# Recognition of a phage tail assembly chaperone by a nanobody

The target is the phage tail assembly chaperone protein (TAC) from Lactobacillales.

Target sequence: MMSNIFNNTLKSFKSDITGEERDYKVNNAVWIYMDSLFGMNQTEFDKELQNGSNAAMAKFTTSVMKANGLDVTYEEVMENTTPKSVVKFYNDFFDIAFQADLKEAAKKAKAALATRKAR

Starting nanobody, numbered sequentially along the chain: QVQLVESGGGLAQAGGSLRLSCAASGRTSILLLMAWFRQPPGKEREFVAAGQVLTGSTYYADSVKGRFTISRDNAKNTVYLQMNSLKPEDTAVYYCAASKEKYGVSPSKYDYWGQGTQVTVSS

All structures and binding effects here are computed estimates that only experiments could confirm.

## Trial 1

The nanobody's CDR3 takes the mutations K to N at position 100, K to Y at 102 and V to R at 105. The variant comes out far behind the starting design in the prediction and has no reliable pose. In the original, binder K102 forms a salt bridge with target D46 and lies against target aromatics, while binder V105 touches target F98, D101 and L102. Tyrosine cannot keep the salt bridge, and arginine may be too large and polar for valine's site. The starting design remains the baseline.

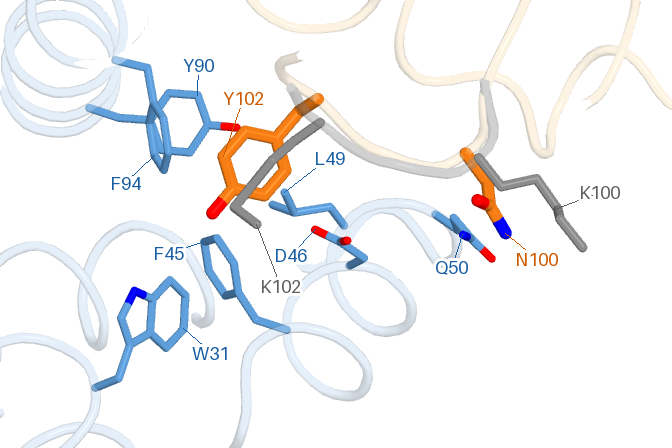
Binder K102Y and K100N, overlaid on the earlier pose near target D46, Q50 and Y90, with old side chains gray, new ones orange and target residues blue. The close-ups each come from a single predicted structure, whose polar contacts are dashed; some don't hold up in repeat predictions, and the text doesn't count them.

## Trial 2

The mutations are I to Q at position 30 in CDR1, A to W at 50 in CDR2 and E to R at 101 in CDR3. The prediction puts them far behind, with no dependable complex. The original residues only graze target Q50, F98 and D46, respectively, so lost contacts explain little. Arginine should suit the acidic D46, but tryptophan may not fit in an alanine's space.

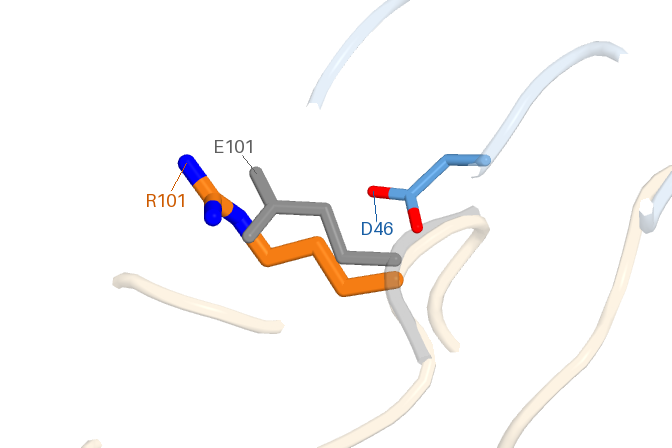
Binder E101R, overlaid on the earlier pose beside target D46.

## Trial 3

Next come I to K at position 30, L to M at 54 and Y to E at 59. This variant also comes out far behind, its predicted placement uncertain. In the baseline's CDR2, L54 rests on target L49, and Y59 on target D95 and F98. Glutamate removes the aromatic ring and brings negative charge toward D95, a plausible liability.

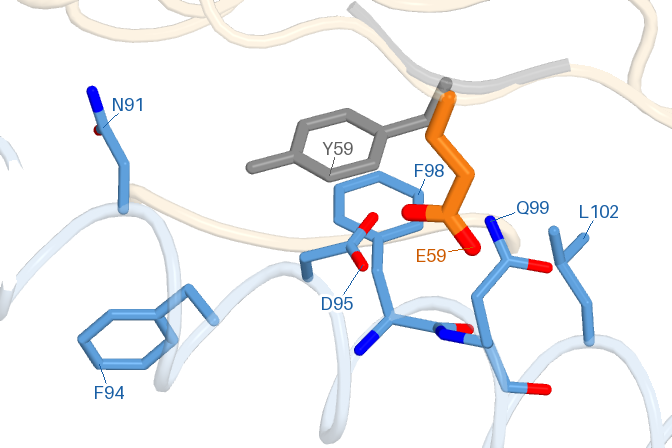
Binder Y59E, overlaid on the earlier pose near target D95 and F98.

## Trial 4

This trial combines I to R at position 30, S to N at 57 and K to S at 102. It comes out far ahead in the prediction. Binder R30 lies against target Q50, which isoleucine only brushed. Binder N57 trades serine's hydrogen bond to target N91 for one to D95, while still touching N91.

Binder S102 gives up lysine's salt bridge and aromatic contacts, but hydrogen-bonds to target D46 through both backbone and side chain. Binder Q52 also gains a hydrogen bond to target Y90. A small polar residue may let CDR3 sit more comfortably, though the gain cannot be assigned to one mutation. All three carry forward into the new baseline.

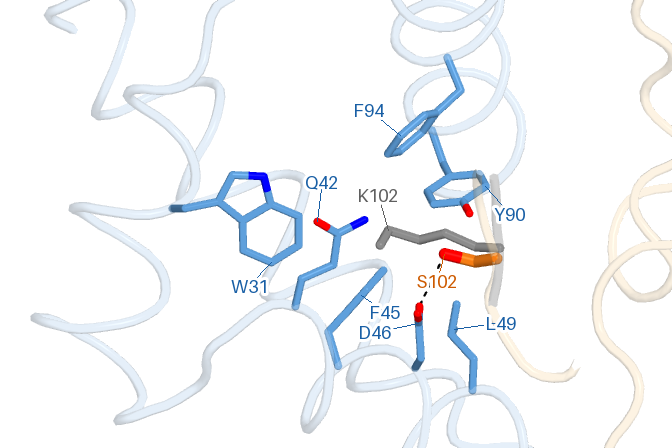
Binder K102S among target W31, Q42, F45, D46, Y90 and F94.

## Trial 5

The baseline receives L to I at position 32, N to S at 57 and V to L at 105. In the prediction it falls far behind and finds no settled pose. Binder L32 had rested against target D46, L49 and Q50, and V105 against F98, D101 and L102. Their replacements stay hydrophobic but differ in shape. Returning to serine may cost the hydrogen bond from binder N57 to target D95.

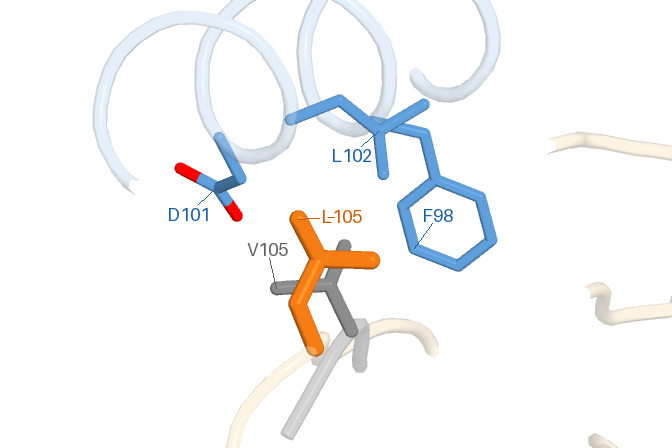
Binder V105L beside target F98, D101 and L102.

## Trial 6

Here the mutations are R to S at position 30, L to V at 54 and Y to P at 103. Together they come out far behind in the prediction. Binder P103 still touches target F94 and F98, but loses tyrosine's hydrogen bonds to target D101 and the A97 backbone. The shorter binder V54 scarcely reaches target L49, and S30 meets target Q50 through a backbone hydrogen bond. Reduced coverage of the target probably contributes.

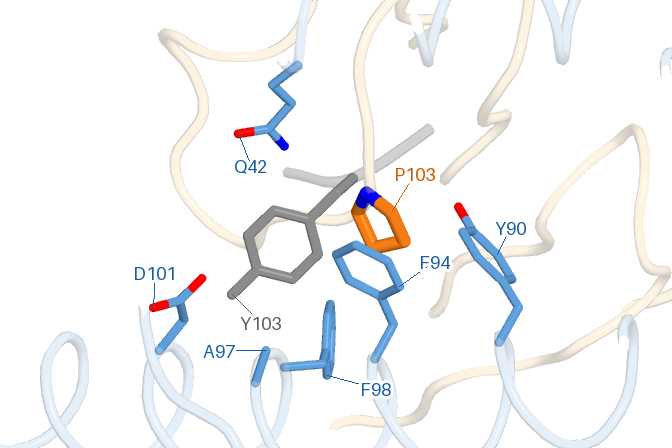
Binder Y103P near target F94, A97, F98 and D101.

## Trial 7

The trial makes R to I at position 30, N to R at 57 and E to S at 101. The predicted result lies far behind the baseline. Much of the chemistry looks attractive: binder R57 forms salt bridges with target D92 and D95, and S101 removes a like-charge approach to target D46. However, binder I30 has little contact with target Q50, and binder Q52 loses its hydrogen bond to target Y90. These losses do not clearly explain so large a drop.

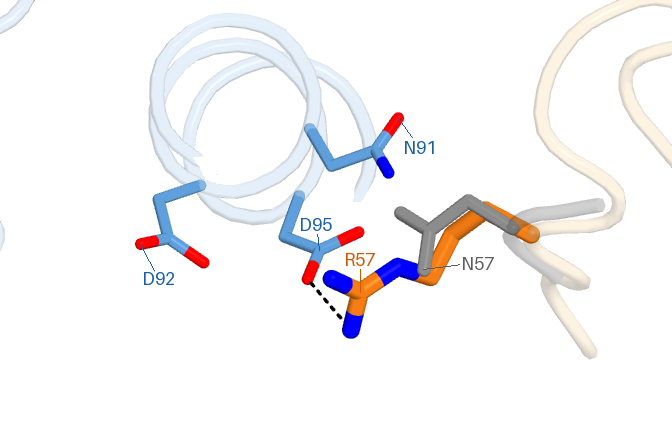
Binder N57R beside target N91, D92 and D95.

## Trial 8

With T to V at position 55, Y to R at 59 and Y to R at 103, the nanobody comes out far behind in the prediction. No trustworthy pose emerges. Valine resembles binder T55 in shape but lacks the hydroxyl for a hydrogen bond to target N91. Both tyrosines had contacted target F98, and flexible, charged arginines may be poor substitutes there despite the acidic residues nearby.

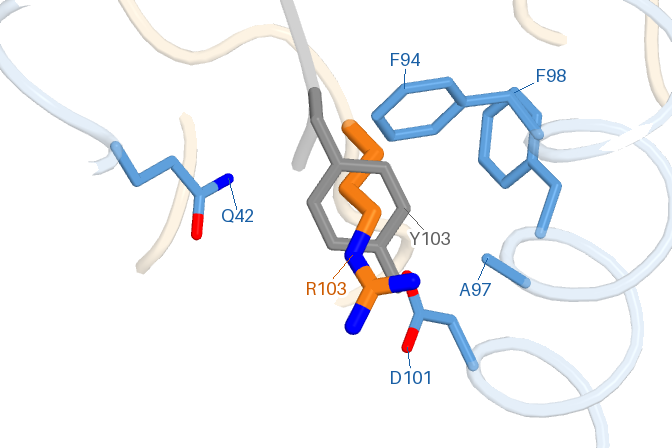
Binder Y103R near target F94, A97, F98 and D101.

## Trial 9

The mutations are L to V at position 54, N to R at 57 and K to P at 100. The prediction places this variant behind, by a moderate margin. Binder P100 preserves the backbone hydrogen bond to target Q50, and R57 forms a salt bridge with target D95. Binder V54 again largely loses contact with target L49. As in trial 7, a new salt bridge is not enough to put the combination ahead.

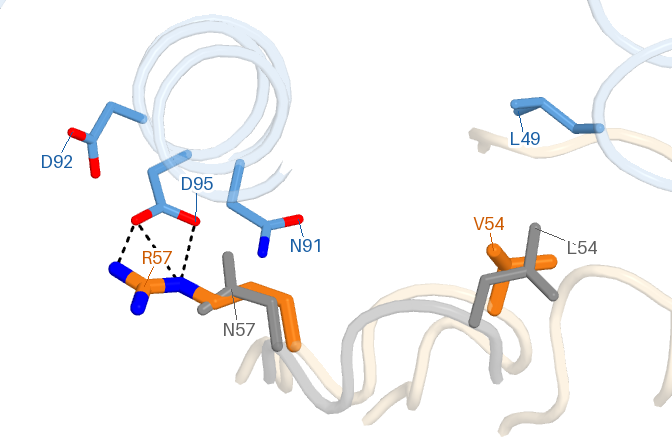
Binder N57R and L54V with target L49, N91, D92 and D95.

## Trial 10

This variant carries T to W at position 55, Y to M at 59 and S to H at 102. It comes out far behind in the prediction. Binder W55 spreads over target L49, M57, V87 and Y90 but loses the hydrogen bond to N91. Binder M59 touches target D95, F98 and Q99. Binder H102 reaches target F45, Y90 and F94, giving up serine's side-chain hydrogen bond to D46. The wider contact apparently does not repay the loss of well-placed hydroxyls or the tyrosine ring.

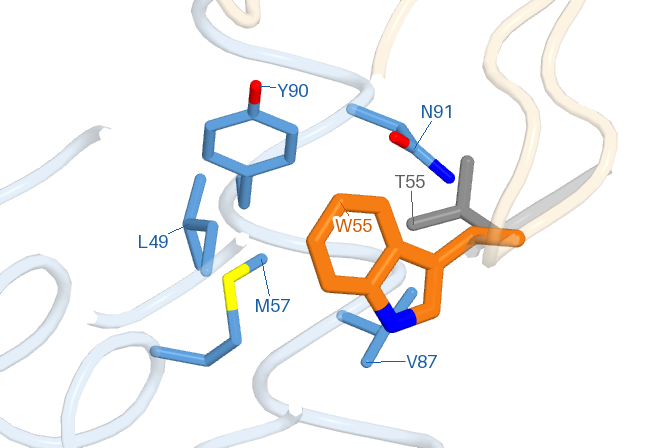
Binder T55W among target L49, M57, V87, Y90 and N91.

## Trial 11

The mutations L to F at position 54, T to V at 55 and S to T at 102 come out far behind in the prediction, leaving the pose unresolved. Valine again cannot supply binder T55's hydrogen bond to target N91. Phenylalanine adds bulk beside target L49, and threonine adds a methyl group near target D46. Any of these could disturb a close fit.

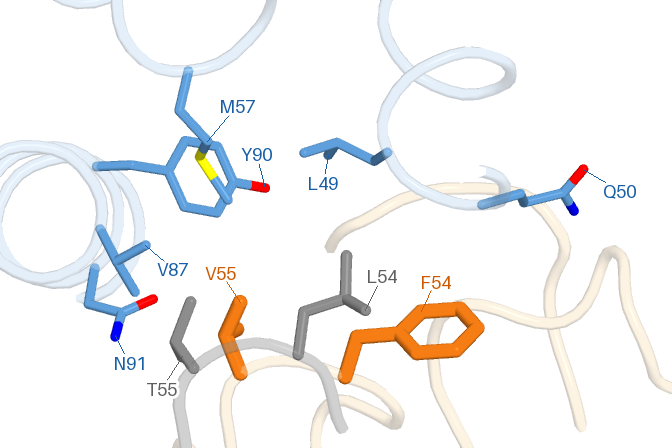
Binder T55V and L54F near target L49, V87, Y90 and N91.

## Trial 12

The baseline is given S to V at position 29, Y to P at 59 and K to Y at 100. The variant lands far behind in the prediction, without a credible pose. Binder S29 had only skimmed target Q50, and K100 had bonded to it through the backbone. Proline removes the ring that met target F98 and may distort the strand flanking CDR2.

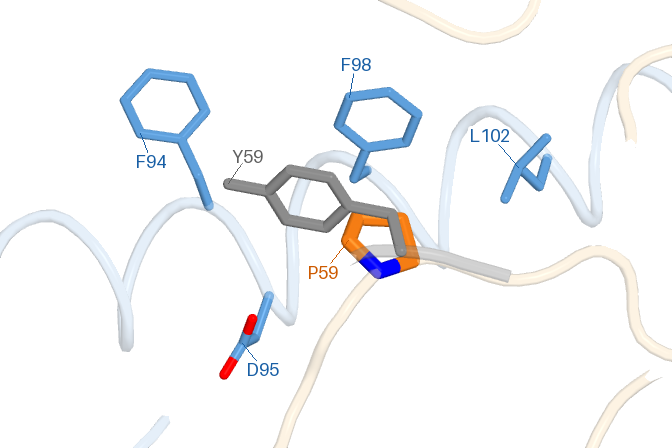
Binder Y59P, overlaid on the earlier pose near target F94, D95 and F98.

## Trial 13

This trial pairs R to S at position 30 with T to K at 55 and V to T at 105. Once more the prediction is far behind, with no firm placement. Lysine puts a long, charged chain where binder T55 fitted against target V87, Y90 and N91. Threonine brings a hydroxyl toward the nonpolar target F98 and L102, and serine shortens the side chain that lay on target Q50. Each is a possible cost.

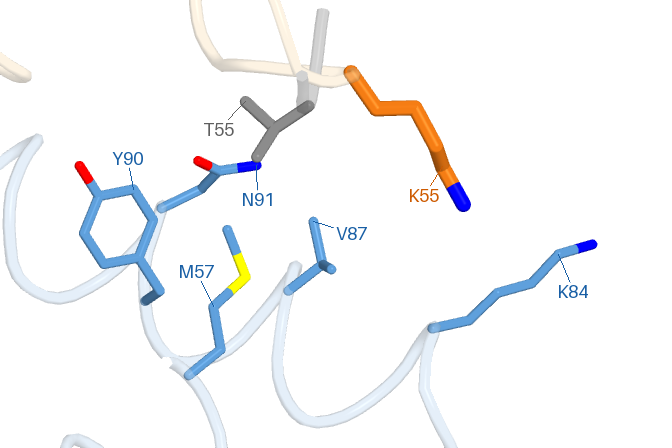
Binder T55K near target K84, V87, Y90 and N91.

## Trial 14

The mutations are S to N at position 29, L to I at 32 and Y to E at 59. They come out far behind in the prediction and yield no convincing complex. Isoleucine reshapes the side chain facing target L49 and Q50. As in trial 3, glutamate replaces a ring on target F98 with a charge that target D95 may repel, although neither trial tests it alone.

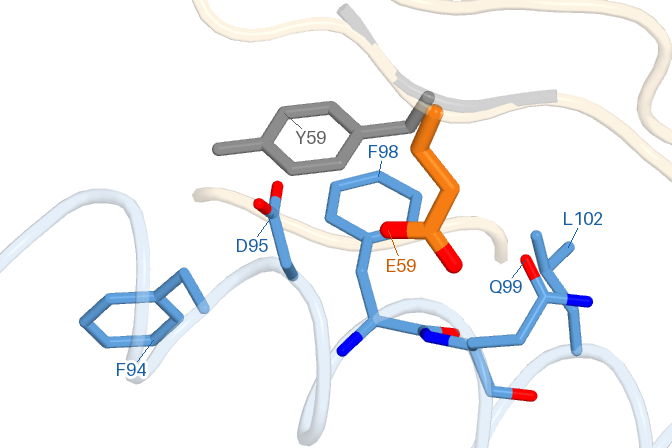
Binder Y59E, overlaid on the earlier pose near target D95, F98 and L102.

## Trial 15

The nanobody takes L to I at position 32, E to G at 101 and V to L at 105. It comes out ahead in the prediction, and the pose shifts. Binder G101 sheds the like-charge approach to target D46, and its backbone hydrogen-bonds to target Y90. Binder I32 now rests on target M57, while L105 contacts target F98 and L102. Elsewhere, binder L54 moves from target L49 to V87, and binder Q52 exchanges target Y90 for N91.

I32 and L105 also appeared in trial 5, so their effect seems to depend on accompanying mutations. Glycine may allow the shift through its flexibility as well as its lack of charge, since the neutral serine in trial 7 did not put that variant ahead. All three mutations join the baseline.

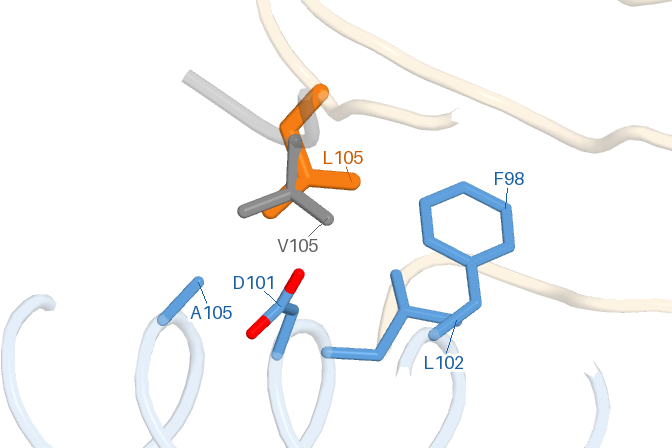
Binder V105L beside target F98, D101, L102 and A105.

## Trial 16

CDR3 receives G to M at position 101, Y to T at 103 and D to N at 111. The prediction leaves it far behind the new baseline, with no clear pose. Methionine may hinder the approach of binder G101's backbone to target Y90. Threonine is probably too short to replace binder Y103, which now lies against target Y90, F94 and F98 and hydrogen-bonds to N91. Binder D111 had only grazed target Q50.

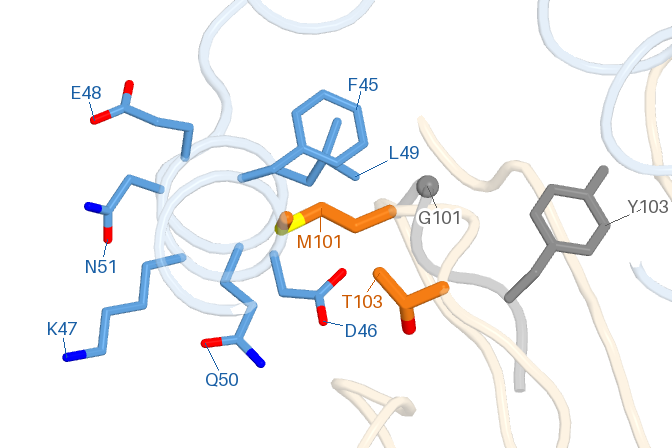
Binder Y103T and G101M, overlaid on the earlier pose with target D46, L49 and Q50.

## Trial 17

The mutations are L to K at position 33, Y to L at 59 and G to M at 104. This combination comes out far behind in the prediction, and its placement is doubtful. Binder Y59 now hydrogen-bonds to target D95 and contacts F98, Q99 and L102, whereas leucine offers neither hydroxyl nor ring. Binder L33 and G104 had little target contact, so any harm there may come through loop shape.

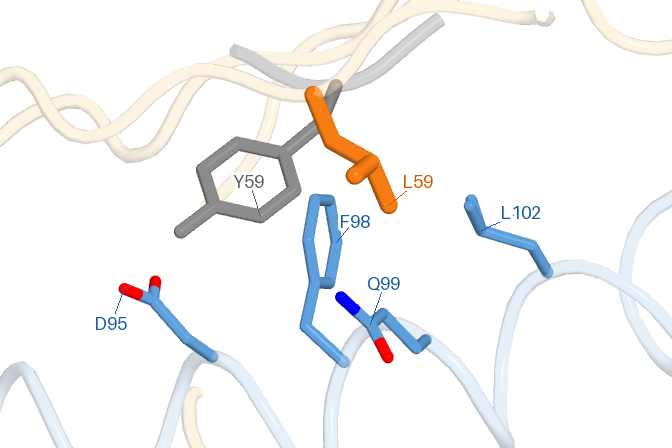
Binder Y59L beside target D95, F98, Q99 and L102.

## Trial 18

With R to H at position 30, A to E at 50 and Y to F at 59, the variant comes out far behind in the prediction and lacks a reliable pose. Phenylalanine keeps binder Y59's ring but cannot hydrogen-bond to target D95. Histidine may fall short of the target G52 backbone, which binder R30 reaches. Glutamate introduces charge close to the nonpolar target F98.

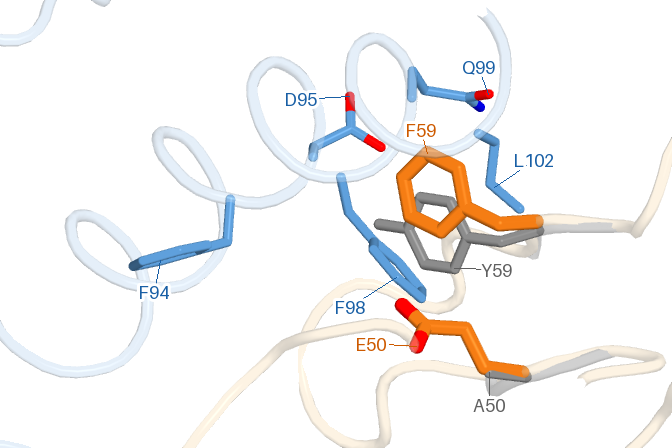
Binder Y59F and A50E, overlaid on the earlier pose near target D95 and F98.

## What the target asks of a binder

The best design is that of trial 15, which comes out far ahead of the start in the prediction and has a confidently modelled interface. It carries R30, I32, N57, G101, S102 and L105.

Final sequence: QVQLVESGGGLAQAGGSLRLSCAASGRTSRLILMAWFRQPPGKEREFVAAGQVLTGNTYYADSVKGRFTISRDNAKNTVYLQMNSLKPEDTAVYYCAASKGSYGLSPSKYDYWGQGTQVTVSS

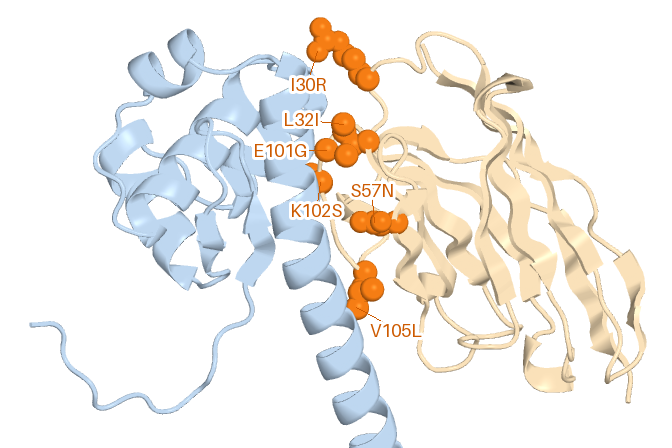
The final complex, with the target pale blue, the binder pale orange and side chains that differ from the start as orange spheres.

The predictions favor aromatic and aliphatic cover for the target's helical face at Y90, F94, F98 and L102, supplied by binder Y59, Y103, L105 and framework F47. Binder I32 and L54 add hydrophobic contact with target M57 and V87.

Around this patch, they favor well-placed polar groups. Binder N57 and Y59 hydrogen-bond to target D95, and binder Q52 and Y103 to target N91. Target D46 takes a hydrogen bond from binder S102 and a salt bridge from K109, while binder R30 and K100 reach the target backbone at G52 and Q50. A small, uncharged glycine at binder position 101 accompanies the preferred pose.

The predictions disfavor every tested combination that replaces binder Y59, Y103, L54 or T55, as well as those adding bulk or charge at binder position 50. Extra salt bridges from position 57 and larger residues at 102 bring no overall gain in the variants tried. Because mutations always come in groups, these preferences are inferences about residues in context.